# Redesigning a Minibinder Against Chitooligosaccharide Deacetylase

The target is a chitooligosaccharide deacetylase from Bacillales; the sequence shown may be one domain of it.

Target sequence: MSQLTRKYPNLLMRRGPTSSKKAALTFDDAPDDRYTEQVLDTLAAAGVKATFFVLGSQASKYPDVVRRMAREGHVIGSHSYQHALFPKLTDERFHSQIEDTEQTLLKLVGYKPRLLRPPYGEITESQLLWAGERGLKIVNWNVDSLDWKQLGKEQVTANILRGVEAGSIILQHSGGGPGQDLSGTVAALPGVIASLRAQGYQLVTLPELLQVSKQLK

Starting binder sequence: MRMTRGLRKLIKKTRRLLEKVAKRKKELIKKSPGRHDRELKYIKYELWDIDDRMVDLINGDFSVEEANRRFREFYRQLEEILEEVESMLQ

Modelled complex:
């Protein structure tokens, strides 16, 4: 993972430039029918635009949530179709996980995302090169909230604030299936946003942070 | 799909097992912080996939016979995941 980041810094990124005090809130596994809209409500109340890595299968189930996400100015990236572990896939299945999601999102929001976050953050070198030839940018993170552990507000907040620096990409989740409790993630957002702003951070979308367009040509 | 009494019982039993596995996974996270994170992530998405497939099957046009067969398979998968979680709790 870190070897690929050094070898292909323009294709696989875990942070943005450190030259200005910008950070990006990102959310994996969107949309769902429970937490995604609570996150959207919180971001709207704070005047923050974020980046959501959307599963194609979930977008098909909750298309109106994806449309709202785009309408409210958030950027949409791809998180594969069904959260498949890319290194375990044949080339054919890897390509379909990406292409099916592109078609789904194109229909819902009018563009094919340039940004891809691999499930589990895992991608092989050959897969990375294939994605790069299609114009995709692979975006992981350097700050992990660990919210997938169903942590409370205080621990999610601490995990984010402890790790943030200029250029940070912050991993959170806004979906995760049955029994997944992300109330700590939702509850932590107002305090995280206020704290980062008080420290002088501008909270921006990934295209702004990484100086790339949100869509494939 | 029209459900028999037997299929309704199997569906209910399978959903209860899914809930039990999710609860035991949450206990494992609390008891062993930082340990087993990779396995716990995989289990989280396995449970999500099984739940999605159960919902799709209930809402689809499968025969009662096919639905019974698939729900028995889901139940076995959940038992295996539970056994894995229980072994990590020890």
């Amino acid at each position: 993972m870190s070897q690929l980041t050094r070898k292909y810094p323009n294709l696989l990124m875990r942070r943005g430039p450190t030259s200005s005090k910008k950070a990006a809130l990102t959310f994996d596994d969107a949309p769902d029918d429970r937490y995604t809209e609570q996150v959207l409500d919180t971001l709207a109340a704070a005047g923050v635009k974020a980046t959501f890595f959307v599963l194609g299968s979930q977008a098909s189930k909750y298309p109106d949530v994806v449309r709202r996400m785009a309408r409210e100015g958030h950027v949409i990236g791809s998180h594969s179709y069904q959260h498949a572990l890319f290194p375990k896939l044949t080339d054919e299945r890897f390509h379909s996980q990406i292409e099916d999601t592109e078609q789904t999102l194109l229909k819902l929001v009018g563009y094919k995302p340039r940004l891809l976050r691999p499930p589990y953050g895992e991608i092989t070198e050959s897969q990375l090169l294939w994605a790069g030839e299609r114009g995709l940018k692979i975006v992981n993170w350097n700050v992990d909230s660990l919210d997938w552990k169903q942590l409370g507000k205080e621990q999610v907040t601490a995990n984010i604030l402890r790790g943030v620096e200029a250029g940070s990409i912050i991993l959170q989740h806004s979906g995760g299936g049955p029994g997944q409790d992300l109330s700590g993630t939702v509850a932590a957002l107002p305090g995280v946003i206020a704290s980062l702003r008080a420290q002088g951070y501008q909270l921006v979308t990934l295209p702004e942070l990484l100086q790339v367009s949100k869509q494939l040509k | 799909m029209r459900m028999t009494r037997g299929l309704r019982k199997l569906i209910k039993k399978t959903r209860r097992l899914l809930e039990k596995v999710a609860k035991r996974k949450k206990e494992l996270i609390k008891k062993s912080p930082g340990r087993h994170d990779r396995e716990l992530k995989y289990i989280k998405y396995e449970l999500w996939d099984i739940d999605d497939r159960m919902v799709d099957l209930i809402n689809g046009d499968f025969s009662v016979e096919e639905a019974n067969r698939r729900f028995r398979e889901f139940y076995r998968q959940l038992e295996e995941i539970l056994e894995e979680v229980e072994s990590m709790l020890q």

Every structure and every verdict on binding below is computed, and none has been measured.

## Trial 1: K41L

Problem: Lys41 sits on the binder's helix 2, where it packs against the target's Tyr120 and Trp148. The change swaps it for leucine. Determine whether the K41L variant is predicted to retain, exceed or fall short of the binding of the running best, here the starting design.

Solution: It is predicted to retain it, so the running best stays as it was. Leu41 packs against the same two target residues. Probably the side chain's nonpolar length matters here more than its charge, since both neighbors are aromatic.

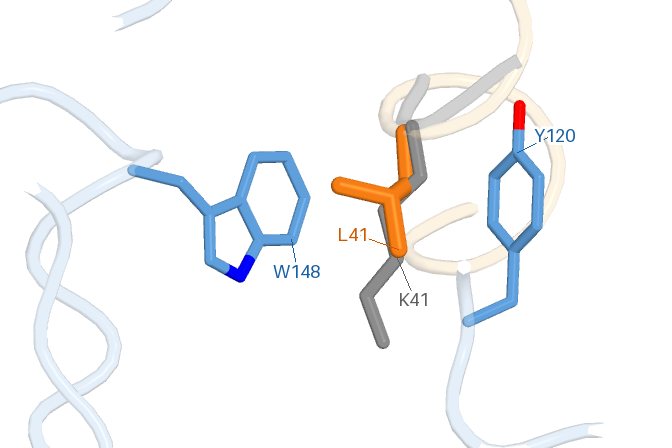
Close-up of K41L, with the old side chain in gray, the new one in orange and the target's Tyr120 and Trp148 in blue. Here and below, any dashes link polar atoms that lie close in one sampled model; the text follows the consensus of the predictions, so the two can differ.

## Trial 2: G34Q/Y45H/W48N

Problem: Three binder positions change together. Gly34, in the loop, only grazes the target's Lys149. Tyr45, on helix 2, hydrogen-bonds to the target's Asp29 and His83 and packs on both and on Tyr120. Trp48, also on helix 2, packs on Asp29, Leu55, Gln58, Gly176, Gly177 and Pro178. Is this binder predicted to be a worse binder after G34Q/Y45H/W48N than the running best is?

Solution: Yes, far worse by prediction, and the changes are dropped. The model no longer places any of the three new side chains reliably against the target. A likely reason is the loss of two large aromatic side chains at once, though the trial cannot divide the blame.

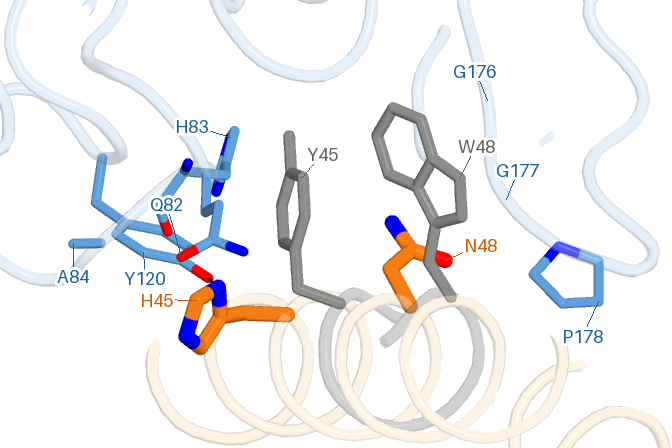
Close-up of Y45H and W48N, with the target's Gln82, His83, Ala84, Tyr120, Gly176, Gly177 and Pro178.

## Trial 3: I29E

Problem: Ile29, on the binder's helix 1, packs against the target's Lys149. The change puts glutamate there. Judge the I29E variant: is binding to the target predicted to drop?

Solution: Yes, it is predicted to drop, and isoleucine stays. Glu29 settles into no lasting contact, and the binder's Leu18 also loses its packing on the target's Pro178. Opposite charges might have paired Glu29 with Lys149, but the model shows no such pairing; the lost nonpolar packing is the likelier explanation.

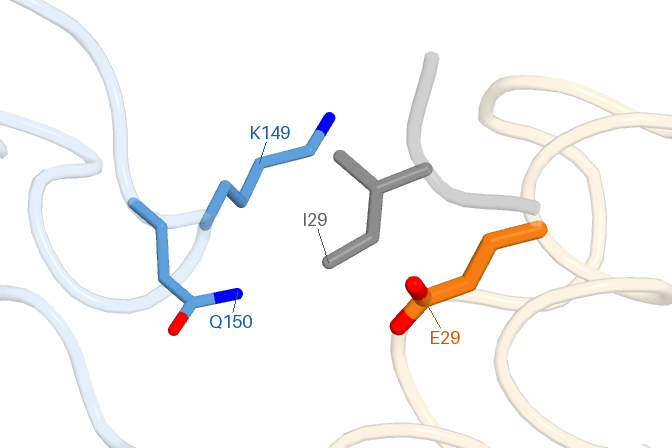
Close-up of I29E, with the target's Lys149 and Gln150.

## Trial 4: W48L

Problem: Trp48 of the binder, with its broad packing on the target's Asp29, Leu55, Gln58, Gly176, Gly177 and Pro178, is now changed alone, to leucine. Determine whether the W48L variant is predicted to retain, exceed or fall short of the binding of the running best.

Solution: It is predicted to fall short, and tryptophan stays. Leu48 packs only on the target's Gly177. Elsewhere the binder gains two hydrogen bonds, Lys25 to Gln180 and Asp52 to Gln58, but they do not make up the difference. Leucine is probably too small to cover what tryptophan covers.

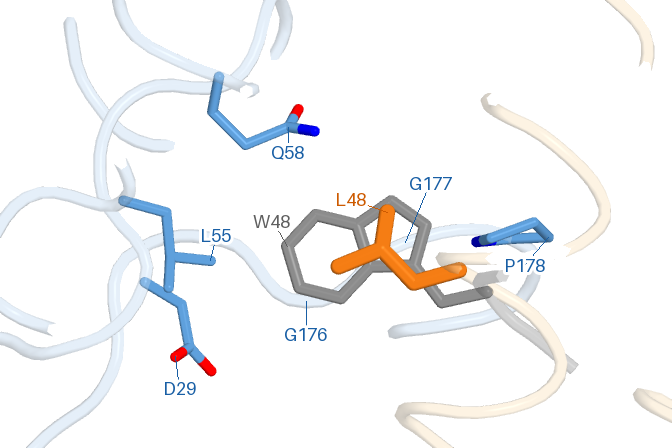
Close-up of W48L, with the target's Asp29, Leu55, Gln58, Gly176, Gly177 and Pro178.

## Trial 5: R38Y

Problem: Arg38, on the binder's helix 2, forms a salt bridge with the target's Glu122. The change makes it tyrosine. Is this binder predicted to be a worse binder after R38Y than the running best is?

Solution: Yes, it is expected to bind worse, and arginine stays. Tyr38 makes only slight contact with the target's Leu85 and Glu122, and the binder's Tyr42 loses its packing on Leu85. Tyrosine is neutral, so the charge pairing with Glu122 is gone, which probably accounts for much of the loss.

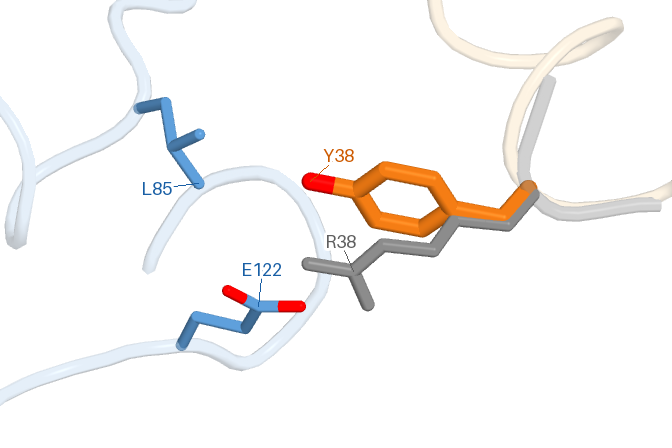
Close-up of R38Y, with the target's Leu85 and Glu122.

## Trial 6: D52N

Problem: Asp52, on the binder's helix 2, forms a salt bridge with the target's Lys61. The change to asparagine keeps a similar size but removes the charge. Judge the D52N variant: is binding to the target predicted to drop?

Solution: No, it is predicted to climb, and D52N becomes part of the running best. Asn52 still reaches the target's Lys61, now through a hydrogen bond. The contacts do not explain the gain, since one polar link simply replaces another.

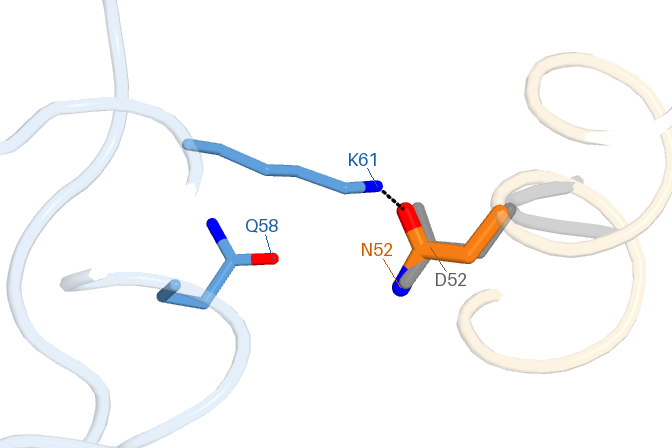
Close-up of D52N, with the target's Gln58 and Lys61.

## Trial 7: K25L/K41Y/L47Y

Problem: On the binder's helix 1, Lys25 hydrogen-bonds to the target's Gln180. On helix 2, Lys41 packs on Tyr120 and Trp148, while Leu47 just brushes Pro178. All three change. Determine whether the K25L/K41Y/L47Y variant is predicted to retain, exceed or fall short of the binding of the running best.

Solution: It is predicted to fall short, and none of the changes is kept. Tyr41 keeps its packing and adds a hydrogen bond to the target's His173, but Leu25 has no lasting contact and Tyr47 does no more than Leu47 did. The binder's Lys44 also loses its salt bridge with Asp29, and Leu18 and Lys26 lose their packing on Pro178 and Gln150. These polar and packing losses probably outweigh the gains, but no single change can be blamed.

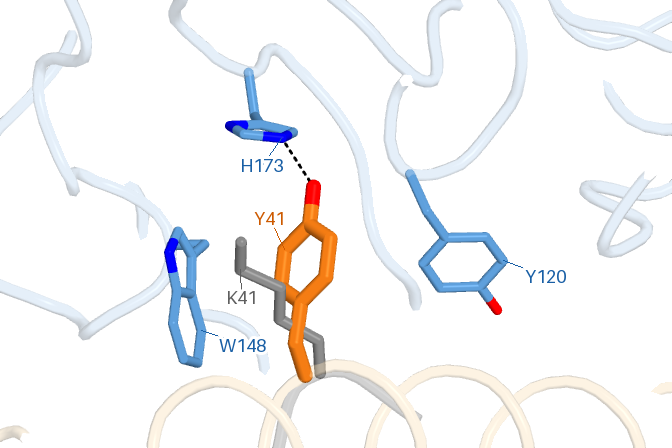
Close-up of K41Y, with the target's Tyr120, Trp148 and His173.

## Trial 8: L18F/I29K/L40M

Problem: Three nonpolar binder residues change: Leu18 and Ile29 on helix 1, which pack on the target's Pro178 and Lys149, and Leu40 on helix 2, which packs on Trp148. Is this binder predicted to be a worse binder after L18F/I29K/L40M than the running best is?

Solution: Yes, far worse by prediction, so all three are discarded. The whole binder shifts on the target. Phe18 and Met40 lose lasting contact, and Lys29 is left with a hydrogen bond to the backbone of Lys149. Lost nonpolar packing is a likely cause, as it was with I29E, but the three changes cannot be separated.

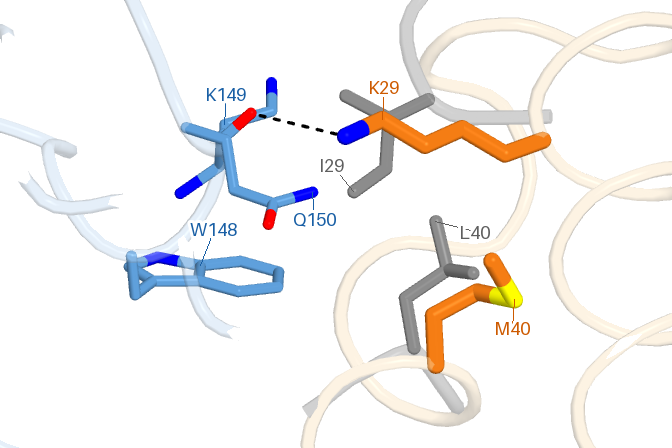
Close-up of I29K and L40M, with the target's Trp148, Lys149 and Gln150.

## Trial 9: Y45I

Problem: Tyr45 of the binder, which hydrogen-bonds to the target's Asp29 and His83 and packs on them and Tyr120, changes alone to isoleucine. Judge the Y45I variant: is binding to the target predicted to drop?

Solution: Yes, it is predicted to drop a long way, and tyrosine stays. The model finds no dependable placement for Ile45. Isoleucine has neither an aromatic ring nor a polar group in its side chain, so it cannot replace the hydrogen bonds, a probable reason for the fall.

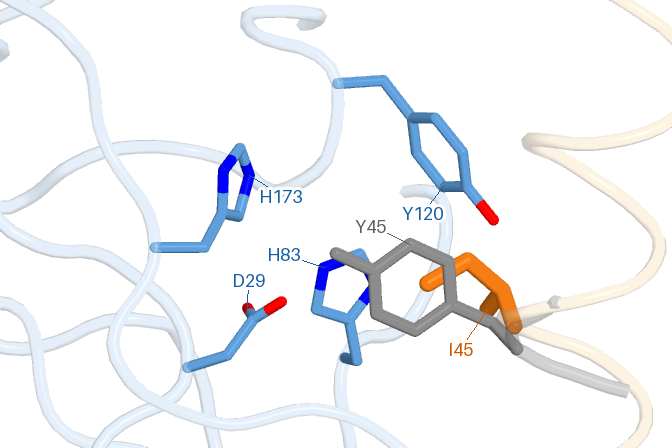
Close-up of Y45I, with the target's Asp29, His83, Tyr120 and His173.

## Trial 10: L18V/K44E/L47F

Problem: Leu18, on the binder's helix 1, packs on the target's Pro178. On helix 2, Lys44 forms a salt bridge with Asp29 and packs on Gly176 and Gln180, and Leu47 lightly touches Pro178. Determine whether the L18V/K44E/L47F variant is predicted to retain, exceed or fall short of the binding of the running best.

Solution: It is predicted to fall far short, and the running best is unchanged. Val18 still packs on Pro178, and Phe47 now does too, though the binder's Trp48 loses that contact. Glu44 only skims Gly177 and Gln180. Its negative charge beside the target's Asp29 is the likeliest fault, though K44E is not tested alone.

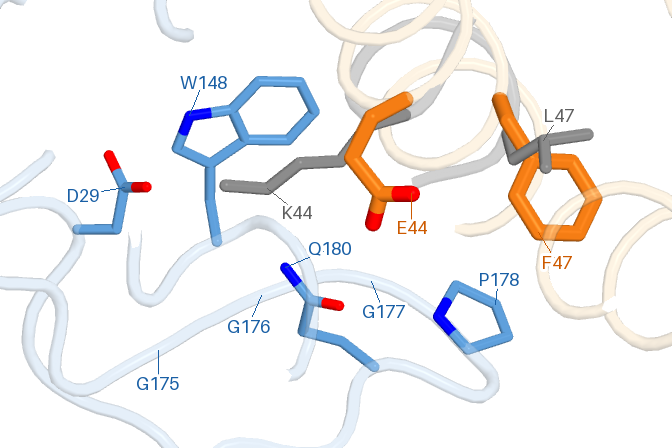
Close-up of K44E and L47F, with the target's Asp29, Trp148, Gly175, Gly176, Gly177, Pro178 and Gln180.

## Trial 11: K41L

Problem: K41L returns, this time in a binder that carries Asn52. Lys41 still packs on the target's Tyr120 and Trp148. Is this binder predicted to be a worse binder after K41L than the running best is?

Solution: No, it is predicted to bind about the same, and the running best keeps Lys41. Leu41 again packs on both aromatic residues, which fits the idea that nonpolar contact is enough at this position.

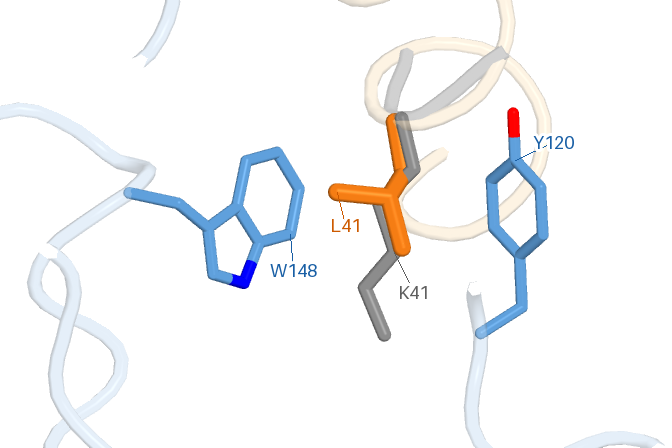
Close-up of K41L, with the target's Tyr120 and Trp148.

## Trial 12: K44H/L47N/W48F

Problem: Three neighbors on the binder's helix 2 change: Lys44, with its salt bridge to the target's Asp29 and packing on Gly176 and Gln180; Leu47, with its slight touch on Pro178; and Trp48, with its wide packing from Asp29 to Pro178. Judge the K44H/L47N/W48F variant: is binding to the target predicted to drop?

Solution: Yes, a large drop is predicted, and the changes are rejected. None of the three new side chains has a trustworthy position in the model. Phenylalanine is aromatic but smaller than tryptophan, and histidine is a weaker positive charge than lysine; either could contribute, and the trial does not say which.

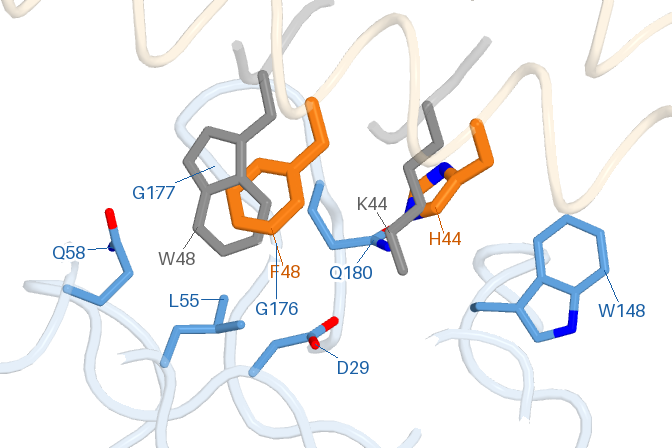
Close-up of K44H and W48F, with the target's Asp29, Leu55, Gln58, Trp148, Gly176, Gly177 and Gln180.

## Trial 13: E19Y/K41L/Y42M

Problem: Glu19, on the binder's helix 1, has no lasting contact with the target. On helix 2, Lys41 packs on Tyr120 and Trp148, and Tyr42 packs on Leu85 and Tyr120. Determine whether the E19Y/K41L/Y42M variant is predicted to retain, exceed or fall short of the binding of the running best.

Solution: It is predicted to exceed it, and all three changes join the running best. Tyr19 now packs on the target's Pro178 and Gly179, Leu41 keeps its contacts, and Met42 keeps Tyr120 but gives up Leu85. K41L alone is neutral in both earlier tests, so the new packing by Tyr19 is a plausible source of the gain, though Y42M is not ruled out.

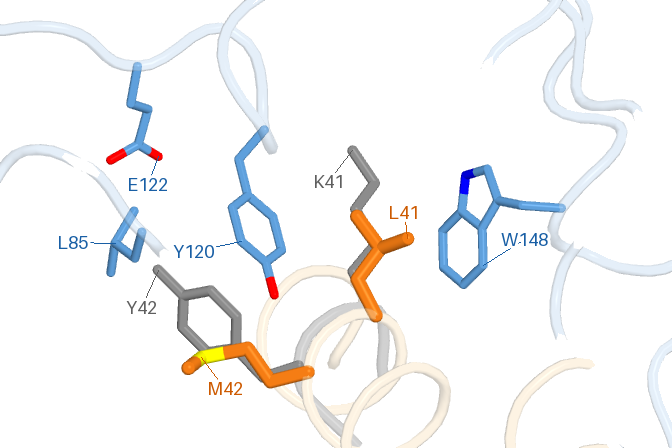
Close-up of K41L and Y42M, with the target's Leu85, Tyr120, Glu122 and Trp148.

## Trial 14: I11V/K26L/G34S

Problem: On the binder's helix 1, Ile11 has no lasting contact and Lys26 packs on the target's Gln150. Gly34, in the loop, lightly touches Lys149. Is this binder predicted to be a worse binder after I11V/K26L/G34S than the running best is?

Solution: No, it is predicted to bind better, and the three changes are carried forward. Val11 still touches nothing lasting, Leu26 packs on Gln150 as lysine did, and Ser34 stays at the fringe. The binder's Lys25 gains a hydrogen bond to the target's Gln180, which may help, but the contacts do not show which change matters.

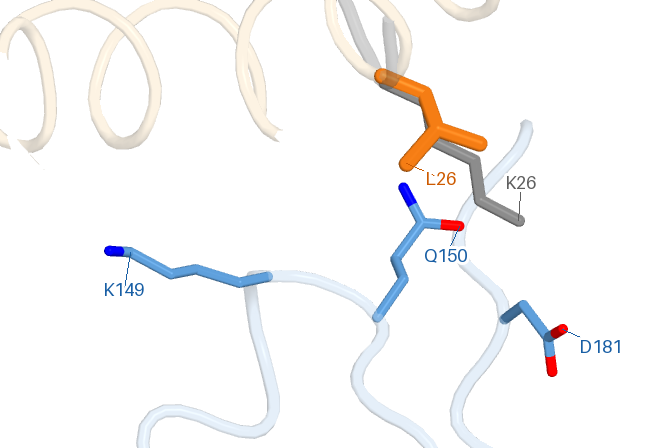
Close-up of K26L, with the target's Lys149, Gln150 and Asp181.

## Trial 15: M42L

Problem: Met42, on the binder's helix 2, packs on the target's Tyr120. The change offers leucine instead. Judge the M42L variant: is binding to the target predicted to drop?

Solution: No, it is predicted to hold steady, and the running best keeps Met42. Leu42 packs on Tyr120 as well. Both side chains are nonpolar and similar in size, which probably makes them interchangeable here.

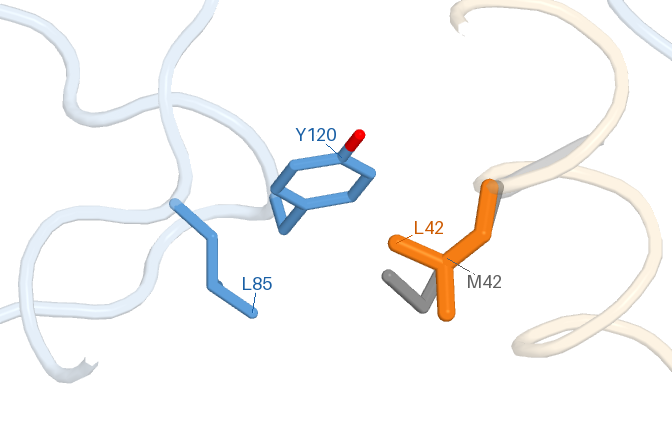
Close-up of M42L, with the target's Leu85 and Tyr120.

## Trial 16: R15Y/L26K/L28A

Problem: All three positions lie on the binder's helix 1. Leu26 packs on the target's Gln150; Arg15 and Leu28 have no lasting contact. Determine whether the R15Y/L26K/L28A variant is predicted to retain, exceed or fall short of the binding of the running best.

Solution: It is predicted to retain it, and the running best stands. Lys26 packs on Gln150 and adds a salt bridge with the target's Asp181, while the binder's Ile29 gains packing on Trp148. Tyr15 and Ala28 remain out of contact. Why the added contacts bring no predicted gain is unclear.

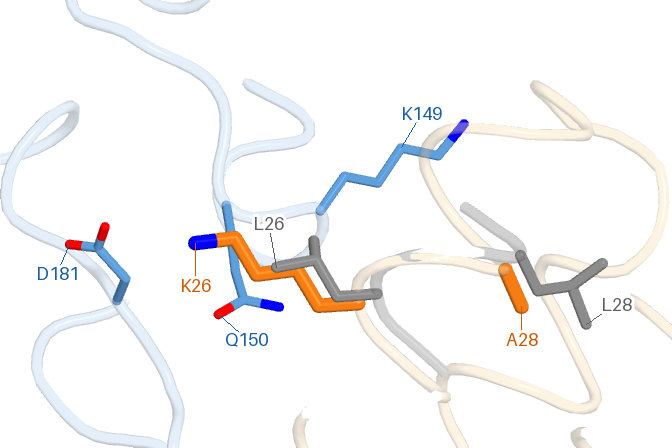
Close-up of L26K and L28A, with the target's Lys149, Gln150 and Asp181.

## Trial 17: L26Y/S34W/N52D

Problem: Leu26, on the binder's helix 1, packs on the target's Gln150; Ser34, in the loop, lightly touches Lys149; Asn52, on helix 2, hydrogen-bonds to Lys61. Is this binder predicted to be a worse binder after L26Y/S34W/N52D than the running best is?

Solution: Yes, it is predicted to bind worse, and the changes are not kept. Tyr26 still packs on Gln150, Trp34 gains little despite its size, and Asp52 restores the salt bridge with Lys61. The backbone of the binder's Pro33 also gains a hydrogen bond to Lys149. N52D undoes a change that helped alone, so it may contribute, but the other two are not tested separately.

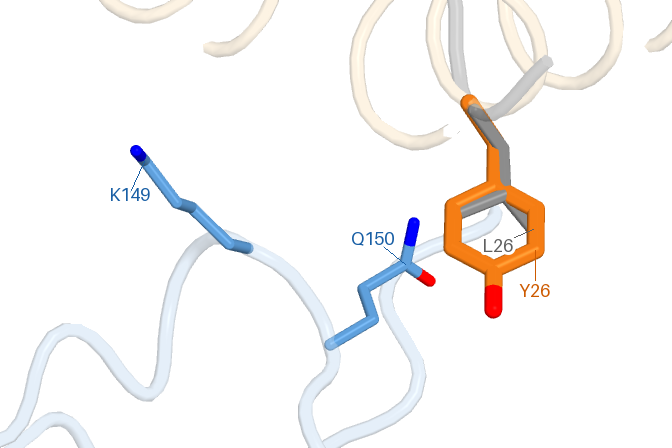
Close-up of L26Y, with the target's Lys149 and Gln150.

## The Final Design

The overall best is the design from Trial 14, which carries I11V/E19Y/K26L/G34S/K41L/Y42M/D52N and is predicted to bind far better than the starting design.

Final binder sequence: MRMTRGLRKLVKKTRRLLYKVAKRKLELIKKSPSRHDRELLMIKYELWDIDNRMVDLINGDFSVEEANRRFREFYRQLEEILEEVESMLQ

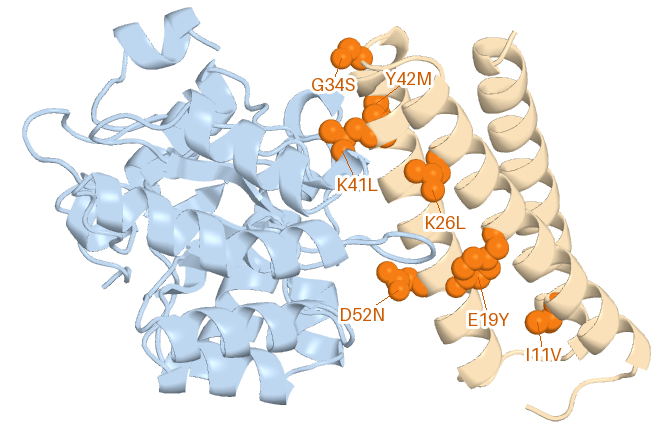
The whole final complex, with the target in pale blue, the binder in pale orange and the side chains that differ from the start as orange spheres.

## What This Target Wants From a Binder

The predictions favor a helix 2 built around two aromatic residues. Tyr45 serves the target's Asp29, His83 and Tyr120 with both packing and hydrogen bonds, and isoleucine alone there is predicted to be very costly. Trp48 covers the surface from Asp29 to Pro178, and leucine alone is too little.

Charge matters at two nearby positions. Arg38 suits the target's Glu122, and neutral tyrosine does not replace it. Lys44 suits Asp29; glutamate and histidine there both appear in much weaker variants, but always with other changes.

Around the target's Tyr120 and Trp148, nonpolar contact seems to be enough. Position 41 accepts lysine or leucine equally, and position 42 accepts methionine or leucine. On helix 1, position 29 favors isoleucine against Lys149: glutamate alone is worse, and lysine fails in company. Tyrosine at 19 is promising beside Pro178, and position 26 tolerates leucine or lysine against Gln150, but neither position is tested alone.

At position 52, facing Lys61, asparagine is favored over aspartate, even though aspartate forms the salt bridge. A charged pair is therefore not always the better choice. Above all, the predictions advise against trading away Tyr45 or Trp48, placing a negative charge near Asp29, or giving up the nonpolar side chain at 29.